A phenylalanine sits on an exposed helix of our target, a GNAT family N-acetyltransferase from Bacillaceae, with a methionine, two acidic residues and, farther along, a histidine on the same face. The binder is a nanobody. All structures and binding changes here are computed predictions, with nothing measured at the bench.

Target: MLIRKATKEETDYIQSIGSQVQQEATMGYVNETNKITDYDLNAPYQGIYYVLTHQQRLQGWVLLGETRGPYTNDYSGVILELYVLPQFRKYGAGRMLMEFALDHFKHRGFNRVQLNVFAGNPARRLYEKLGFREVASLMETKI

Starting nanobody: QVQLQESGGGLVQAGGSLRLSCAASGNTFSTDAYGWYRQAPGKEREFVAAIFSSGTTFYADSVKGRFTISRDNAKNTVYLQMNSLKPEDTAVYYCASITEEYWGQGTQVTVSS

Here is the predicted structure of the unmutated complex.
């Protein structure tokens, strides 16, 4: 297993299945019928894909960026995307990618890492085991 | 910048044990993740074990239960304890930084039957 920056070809592949990844991550809140086709989650962050490979096979990836709050000089690491291909999900790939992400930001001097998780996404349990806590919730009602 | 130097390789009989060491230079050791990799002649380099700054470890299926990766942040050193060695464990073993792809020069491990 190796974690490294994605190649151009790997980045193109990841982006080619972005709708499927987004639908899974949002628990169907965003899907093929309502997605914003020109939206690039990474654009404001200029983040970098890191891939987990085994025997030259892609198992999953993480998209890592950084942000500065509009009211403070604090920098935060941001995990914009975590995805493990379905056939590799019970081998600890998600935990390994998250451990890598935390070490990546520690190495760069960050002391805070943030992510968003949609309601009902089981990945929340992994994040809580790694020490993530909820800071805020987005609430919605239909009228 | 990290420099890595492996040691502890050698010749050992099947069923025996060896301990590899990887000395790291640099002031970021405690925040870095490290791994052990191996390459047998004519084969691709393969993952063996990793340890993250949290102390969390991962192992290749072929070595689980036989090999143990550990780290000593006071000595800037990563270890690979190899027990119940098999002839198929014969390879050059490399220490590497997971986050930055820094590699050591390798240490030979030869397991005779």
């Amino acid at each position: 297993m190796l974690i490294r920056k994605a190649t151009k070809e790997e980045t193109d592949y990841i982006q080619s299945i972005g709708s499927q990844v987004q639908q899974e991550a949002t628990m169907g809140y965003v899907n093929e019928t309502n997605k914003i086709t020109d939206y690039d989650l990474n654009a404001p962050y200029q983040g970098i894909y890191y891939v987990l490979t085994h025997q030259q096979r892609l198992q999953g990836w993480v998209l890592l960026g950084e942000t500065r709050g509009p009211y403070t000089n604090d920098y935060s690491g941001v995990i914009l995307e975590l995805y493990v291909l379905p056939q590799f999900r019970k081998y600890g790939a998600g935990r390994m990618l998250m451990e890598f992400a935390l070490d990546h930001f520690k190495h760069r001097g960050f002391n805070r890492v943030q992510l968003n998780v949609f309601a009902g996404n089981p990945a929340r349990r992994l994040y809580e085991k790694l020490g993530f806590r909820e800071v805020a919730s987005l609430m919605e009602t239909k009228i | 910048q990290v420099q890595l130097q492996e040691s502890g390789g050698g010749l050992v009989q099947a069923g025996g044990s060896l301990r590899l060491s990887c000395a790291a230079s640099g002031n970021t050791f405690s925040t870095d993740a490290y791994g052990w990799y191996r390459q047998a002649p004519g084969k691709e380099r393969e993952f063996v074990a990793a340890i993250f700054s949290s102390g969390t470890t991962f192992y290749a299926d072929s070595v689980k239960g036989r090999f143990t990766i550990s780290r000593d942040n006071a000595k800037n050193t990563v270890y690979l304890q190899m027990n119940s060695l098999k002839p198929e464990d014969t390879a050059v073993y490399y220490c590497a930084s997971i986050t930055e792809e820094y590699w050591g020069q390798g240490t030979q491990v030869t397991v005779s039957s």

Numbering is sequential along each chain, not by an antibody scheme. At the start, the binder's CDR2 lies along the helix from target Arg95 to Lys106, CDR1 meets Lys106 and His107, and CDR3 rests on Phe100. Each mutant is built on the best design so far, the working design.

## Mutant 1: A33Y+F52D

If A33Y+F52D is made, binding is predicted to be far poorer. Binder Phe52 lies against target Met96, Glu99, Phe100 and Asp103, while binder Ala33 only grazes Asp103. The mutant has no reliable bound structure. Placing a carboxylate between two acids is probably costly, but the bulky tyrosine may share the blame.

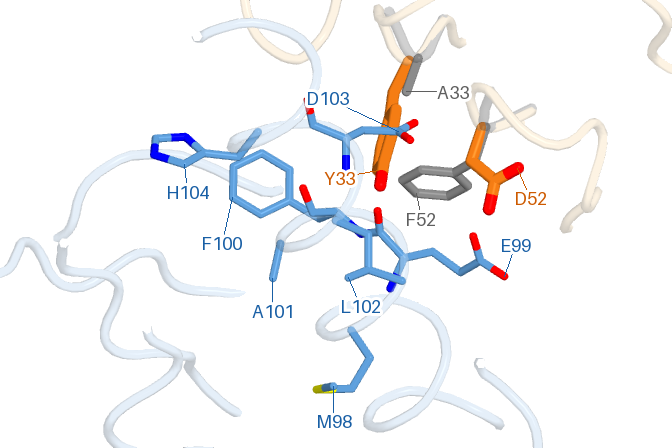
A33Y+F52D is laid onto the earlier pose near target Glu99, Phe100 and Asp103, with old side chains gray, new ones orange and target residues blue. Throughout, dashed lines are the polar contacts of just the one model drawn; the discussion ignores those that don't recur across predictions.

## Mutant 2: F58N

Set against the working design, F58N has far inferior predicted binding. Binder Phe58, in CDR2, covers target Arg95 and Met96, and with asparagine no convincing complex emerges. A small polar amide presumably cannot replace a ring against these long side chains.

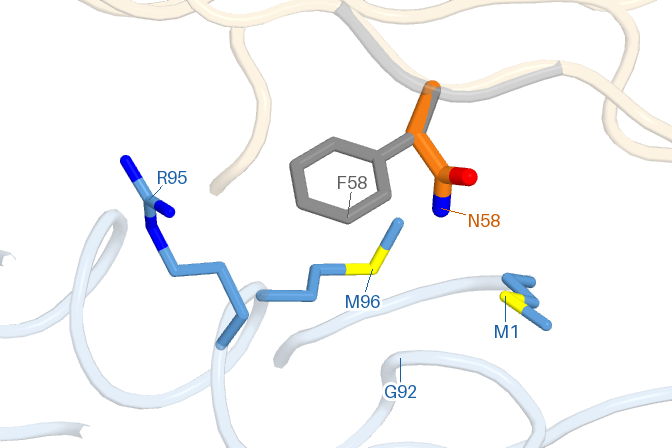
F58N is laid onto the earlier pose beside target Arg95 and Met96.

## Mutant 3: S53Y

Were S53Y made, binding would be expected to suffer. Binder Ser53, in CDR2, hydrogen-bonds to target Asp103 and Lys106, and its backbone also bonds to Asp103. Tyrosine gives these up and merely leans on Lys106. New bonds from binder Thr31 and Asp32 to target Asp103 apparently do not compensate.

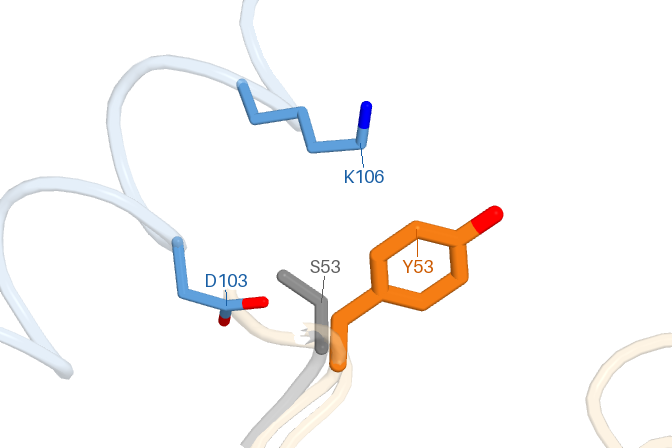
S53Y is shown with target Asp103 and Lys106.

## Mutant 4: S54Y+E101M

S54Y+E101M is one to drop, with much weaker predicted binding. Binder Ser54 hydrogen-bonds to target Glu99, whereas binder Glu101, in CDR3, has no consistent partner. The mutant cannot be placed with confidence. Losing the serine's bond is the likelier cause, though neither mutation is tested alone.

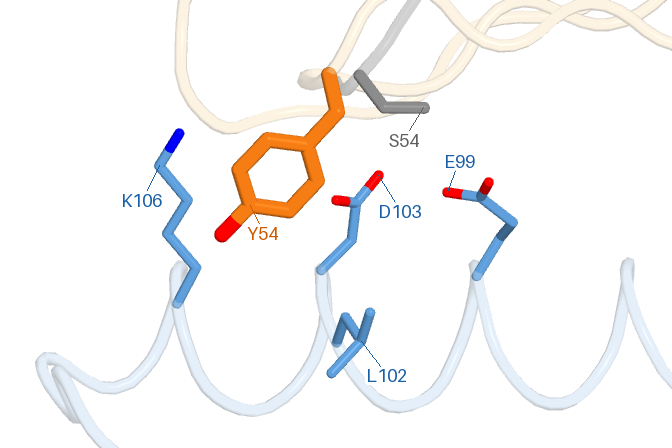
S54Y is shown with target Glu99, Leu102, Asp103 and Lys106.

## Mutant 5: F52G+I98Q

With F52G+I98Q, binding is expected to be far poorer. Binder Phe52 and Ile98 both touch target Phe100, from CDR2 and CDR3 respectively. Glycine removes the ring and glutamine replaces hydrocarbon with an amide, so both plausibly strip nonpolar cover from that patch. No dependable pose remains.

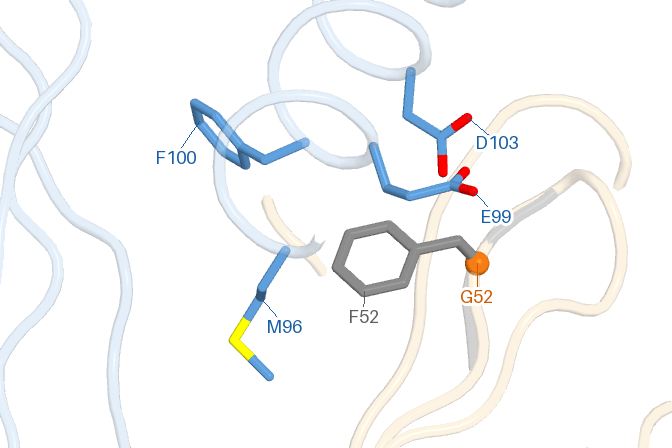
F52G is laid onto the earlier pose among target Met96, Glu99, Phe100 and Asp103.

## Mutant 6: T56Y+F58W

Compared with the working design, T56Y+F58W is about equal in predicted binding and is not kept. Binder residue 56 loses its hydrogen bond to target Glu99, but as tyrosine lies against Arg95 and Glu99. Binder Trp58 keeps target Met96 and exchanges Arg95 for Tyr91 and Gly92. The added aromatic surface may offset the lost bond.

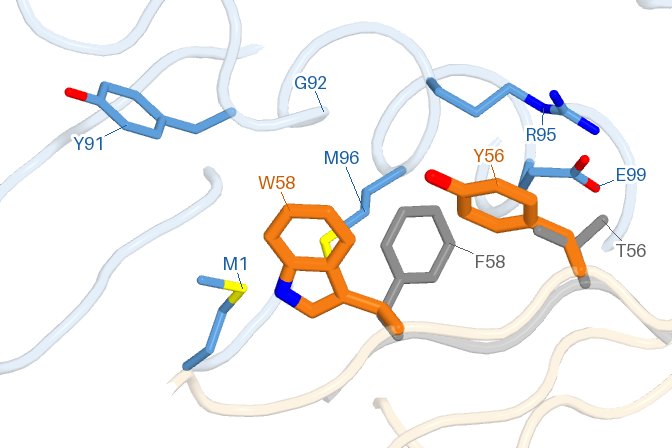
T56Y+F58W is shown with target Tyr91, Gly92, Arg95, Met96 and Glu99.

## Mutant 7: F52S+F58Y

If F52S+F58Y were made, modelled binding would be severely compromised. Both binder rings originally touch target Met96, and the mutant finds no trustworthy pose. Tyrosine preserves a ring at 58, so suspicion falls mainly on the small, polar serine at 52.

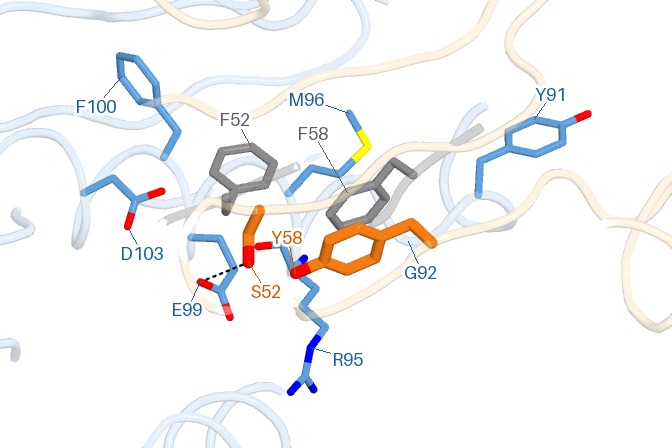
F52S+F58Y is shown with target Arg95, Met96, Glu99, Phe100 and Asp103.

## Mutant 8: T28S+T31S

T28S+T31S brings no clear predicted gain or loss, and the working design stands. Each CDR1 threonine loses a methyl group. Binder Ser31 still meets target Lys106, while binder residue 28 now only brushes target His107. Neither methyl seems to matter much in this setting.

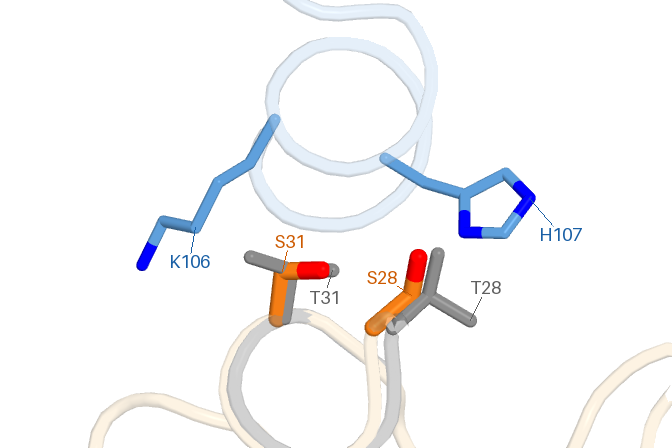
T28S+T31S is shown with target Lys106 and His107.

## Mutant 9: S53N+T56S

If S53N+T56S is made, predicted binding is poorer. Binder Ser56 retains the threonine's contacts with target Glu99. Binder Asn53 keeps the backbone bond to target Asp103 but loses the side-chain bonds to Asp103 and Lys106, and CDR1 loses contacts with Lys106 and His107. Together with S53Y, this suggests that position 53 suits a compact hydroxyl.

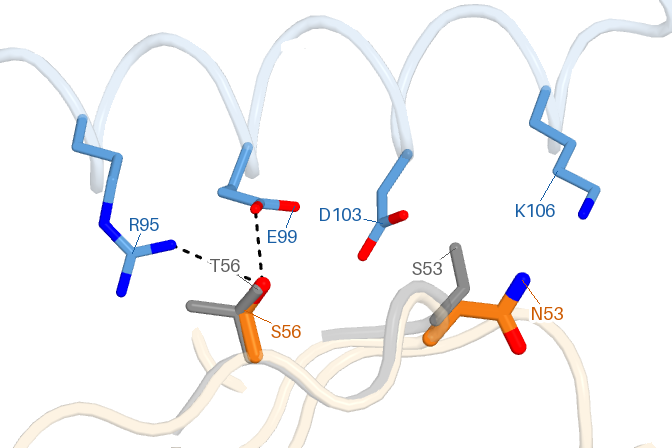
S53N+T56S is shown with target Glu99, Asp103 and Lys106.

## Mutant 10: E100D

Set against the working design, E100D is superior in predicted binding and is carried forward. Binder Glu100, in CDR3, has no lasting target contact, but aspartate rests against target His107 and hydrogen-bonds to it. Binder Thr99 also gains contact with target Asp103. The charge is unchanged, so the benefit probably comes from geometry, with the shorter chain holding its carboxylate where the imidazole can reach it.

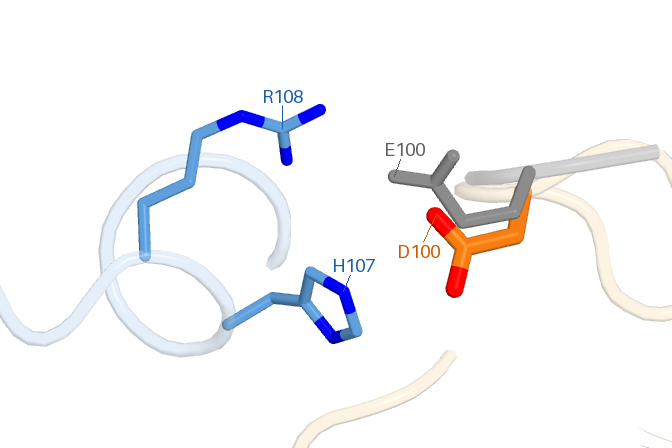
E100D is shown with target His107 and Arg108.

## Mutant 11: F58Y+T99I

Were F58Y+T99I made, binding would be expected to improve, so both join E100D in the working design. Binder Tyr58 gives up target Arg95 but stays on Met96 and hydrogen-bonds to its backbone. Binder Ile99, larger and more hydrophobic than threonine, adds target His104 and His107 to its contacts with Phe100 and Asp103. Binder Thr31 and Asp32 gain contacts with target His107, while binder Phe47 leaves target Met1. Either mutation, or both, could supply the gain.

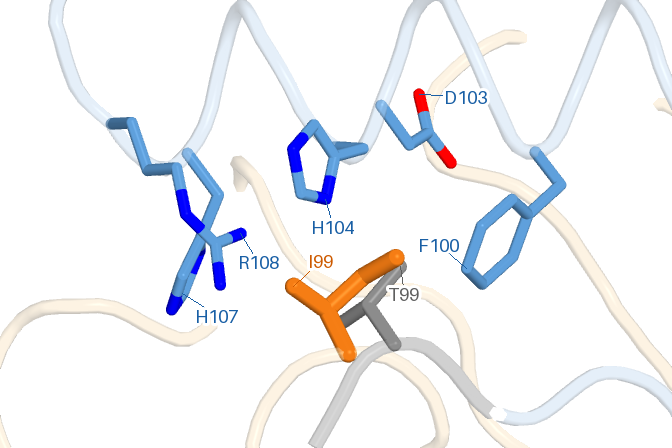
T99I is shown with target Phe100, Asp103, His104 and His107.

## Mutant 12: F52Y

F52Y is one to discard, as its predicted binding is far weaker. Binder Tyr52 touches target Met96, Glu99, Phe100 and Asp103 just as phenylalanine does, so the local contacts do not explain the loss. In the framework, binder Tyr37 shifts its hydrogen bond, and Phe47 its contact, from target Leu2 to Met1. Perhaps the extra hydroxyl is hard to bury and nudges the whole nanobody.

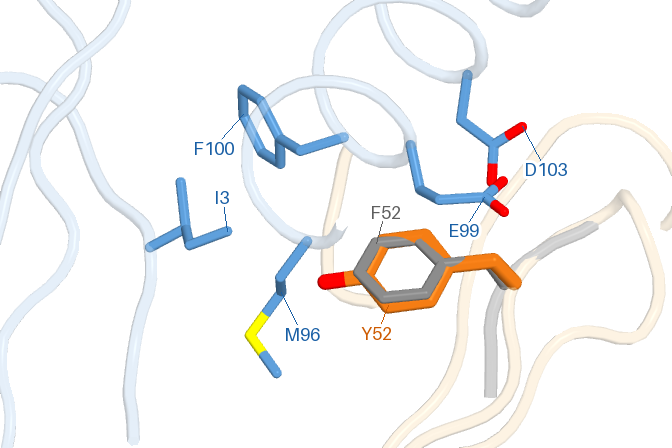
F52Y is shown with target Ile3, Met96, Glu99, Phe100 and Asp103.

## Mutant 13: T31W+D100Y

With T31W+D100Y, computed binding is far poorer. Binder Thr31 and Asp100 both hydrogen-bond to target His107. Tryptophan at 31 touches only target Lys106, and tyrosine at 100 lies on His107 without bonding to it. Large rings appear to be poor substitutes for this pair of short polar partners.

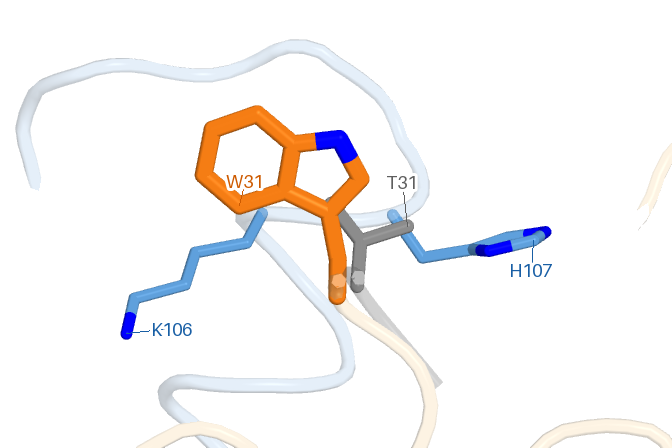
T31W is shown with target Lys106 and His107.

## Mutant 14: T28I+A50S

Compared with the working design, T28I+A50S has inferior predicted binding. Binder residue 28 slips from resting on target His107 to skimming it, and binder residue 50, in CDR2, loses its faint touch on target Leu2. Binder Tyr37 also loses its hold on target Met1 and Leu2. These losses may add up, but the two mutations cannot be separated.

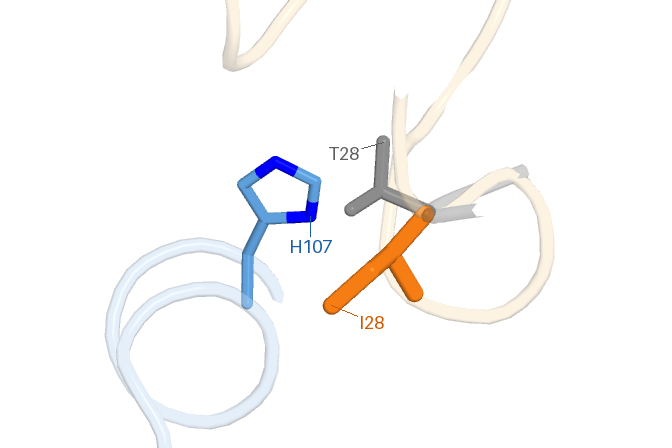
T28I is shown with target His107.

## Mutant 15: T31Y+F52L

If T31Y+F52L were made, predicted binding would be badly compromised. No credible complex is obtained. Leucine is hydrophobic but lacks the flat face that binder Phe52 presents to the helix, and tyrosine at 31 may disrupt the bonds to target His107. Either could be responsible.

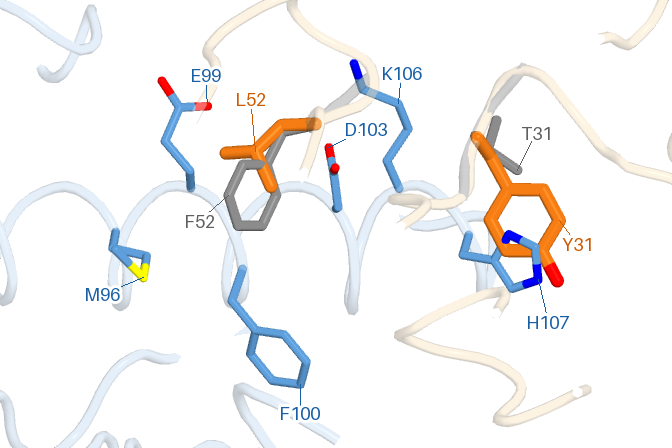
T31Y+F52L is laid onto the earlier pose near target Met96, Phe100, Lys106 and His107.

## What the target wants

The best design overall is E100D+F58Y+T99I, predicted to bind far better than the start, with a confidently modelled interface.

Final nanobody: QVQLQESGGGLVQAGGSLRLSCAASGNTFSTDAYGWYRQAPGKEREFVAAIFSSGTTYYADSVKGRFTISRDNAKNTVYLQMNSLKPEDTAVYYCASIIDEYWGQGTQVTVSS

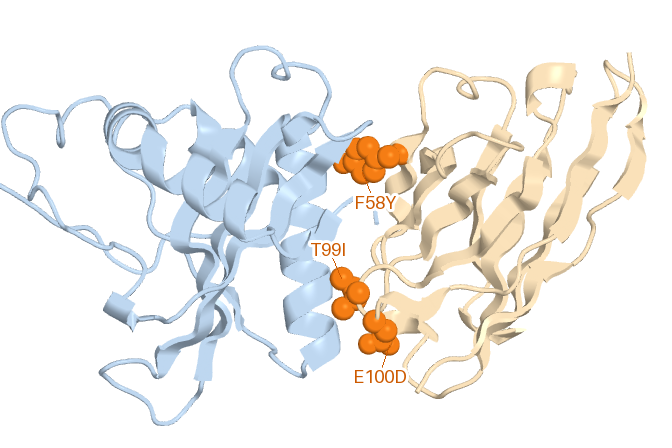
The final complex shows the target in pale blue, the binder in pale orange and the side chains changed by E100D+F58Y+T99I as orange spheres.

The predictions favor a hydrophobic center over target Met96 and Phe100. On the binder, that means phenylalanine at 52, an aromatic ring at 58 and isoleucines at 98 and 99, with Tyr58 and Ile99 supported as a pair. Around this center they favor short polar side chains: binder Ser53 for target Asp103 and Lys106, binder Ser54 and Thr56 for target Glu99, and binder Thr31 and Asp100 for target His107. Binder framework residues, including Tyr37 and Phe47, hold the target's N-terminus.

Binder position 56 appears fairly tolerant, whereas every mutant that replaces Phe52 fares far worse, even when only a hydroxyl is added. The predictions therefore favor leaving that ring alone, and avoiding a small polar residue at 58, larger residues at 53, and bulky aromatics at 31, 54 and 100, although those last three are tested only alongside other mutations.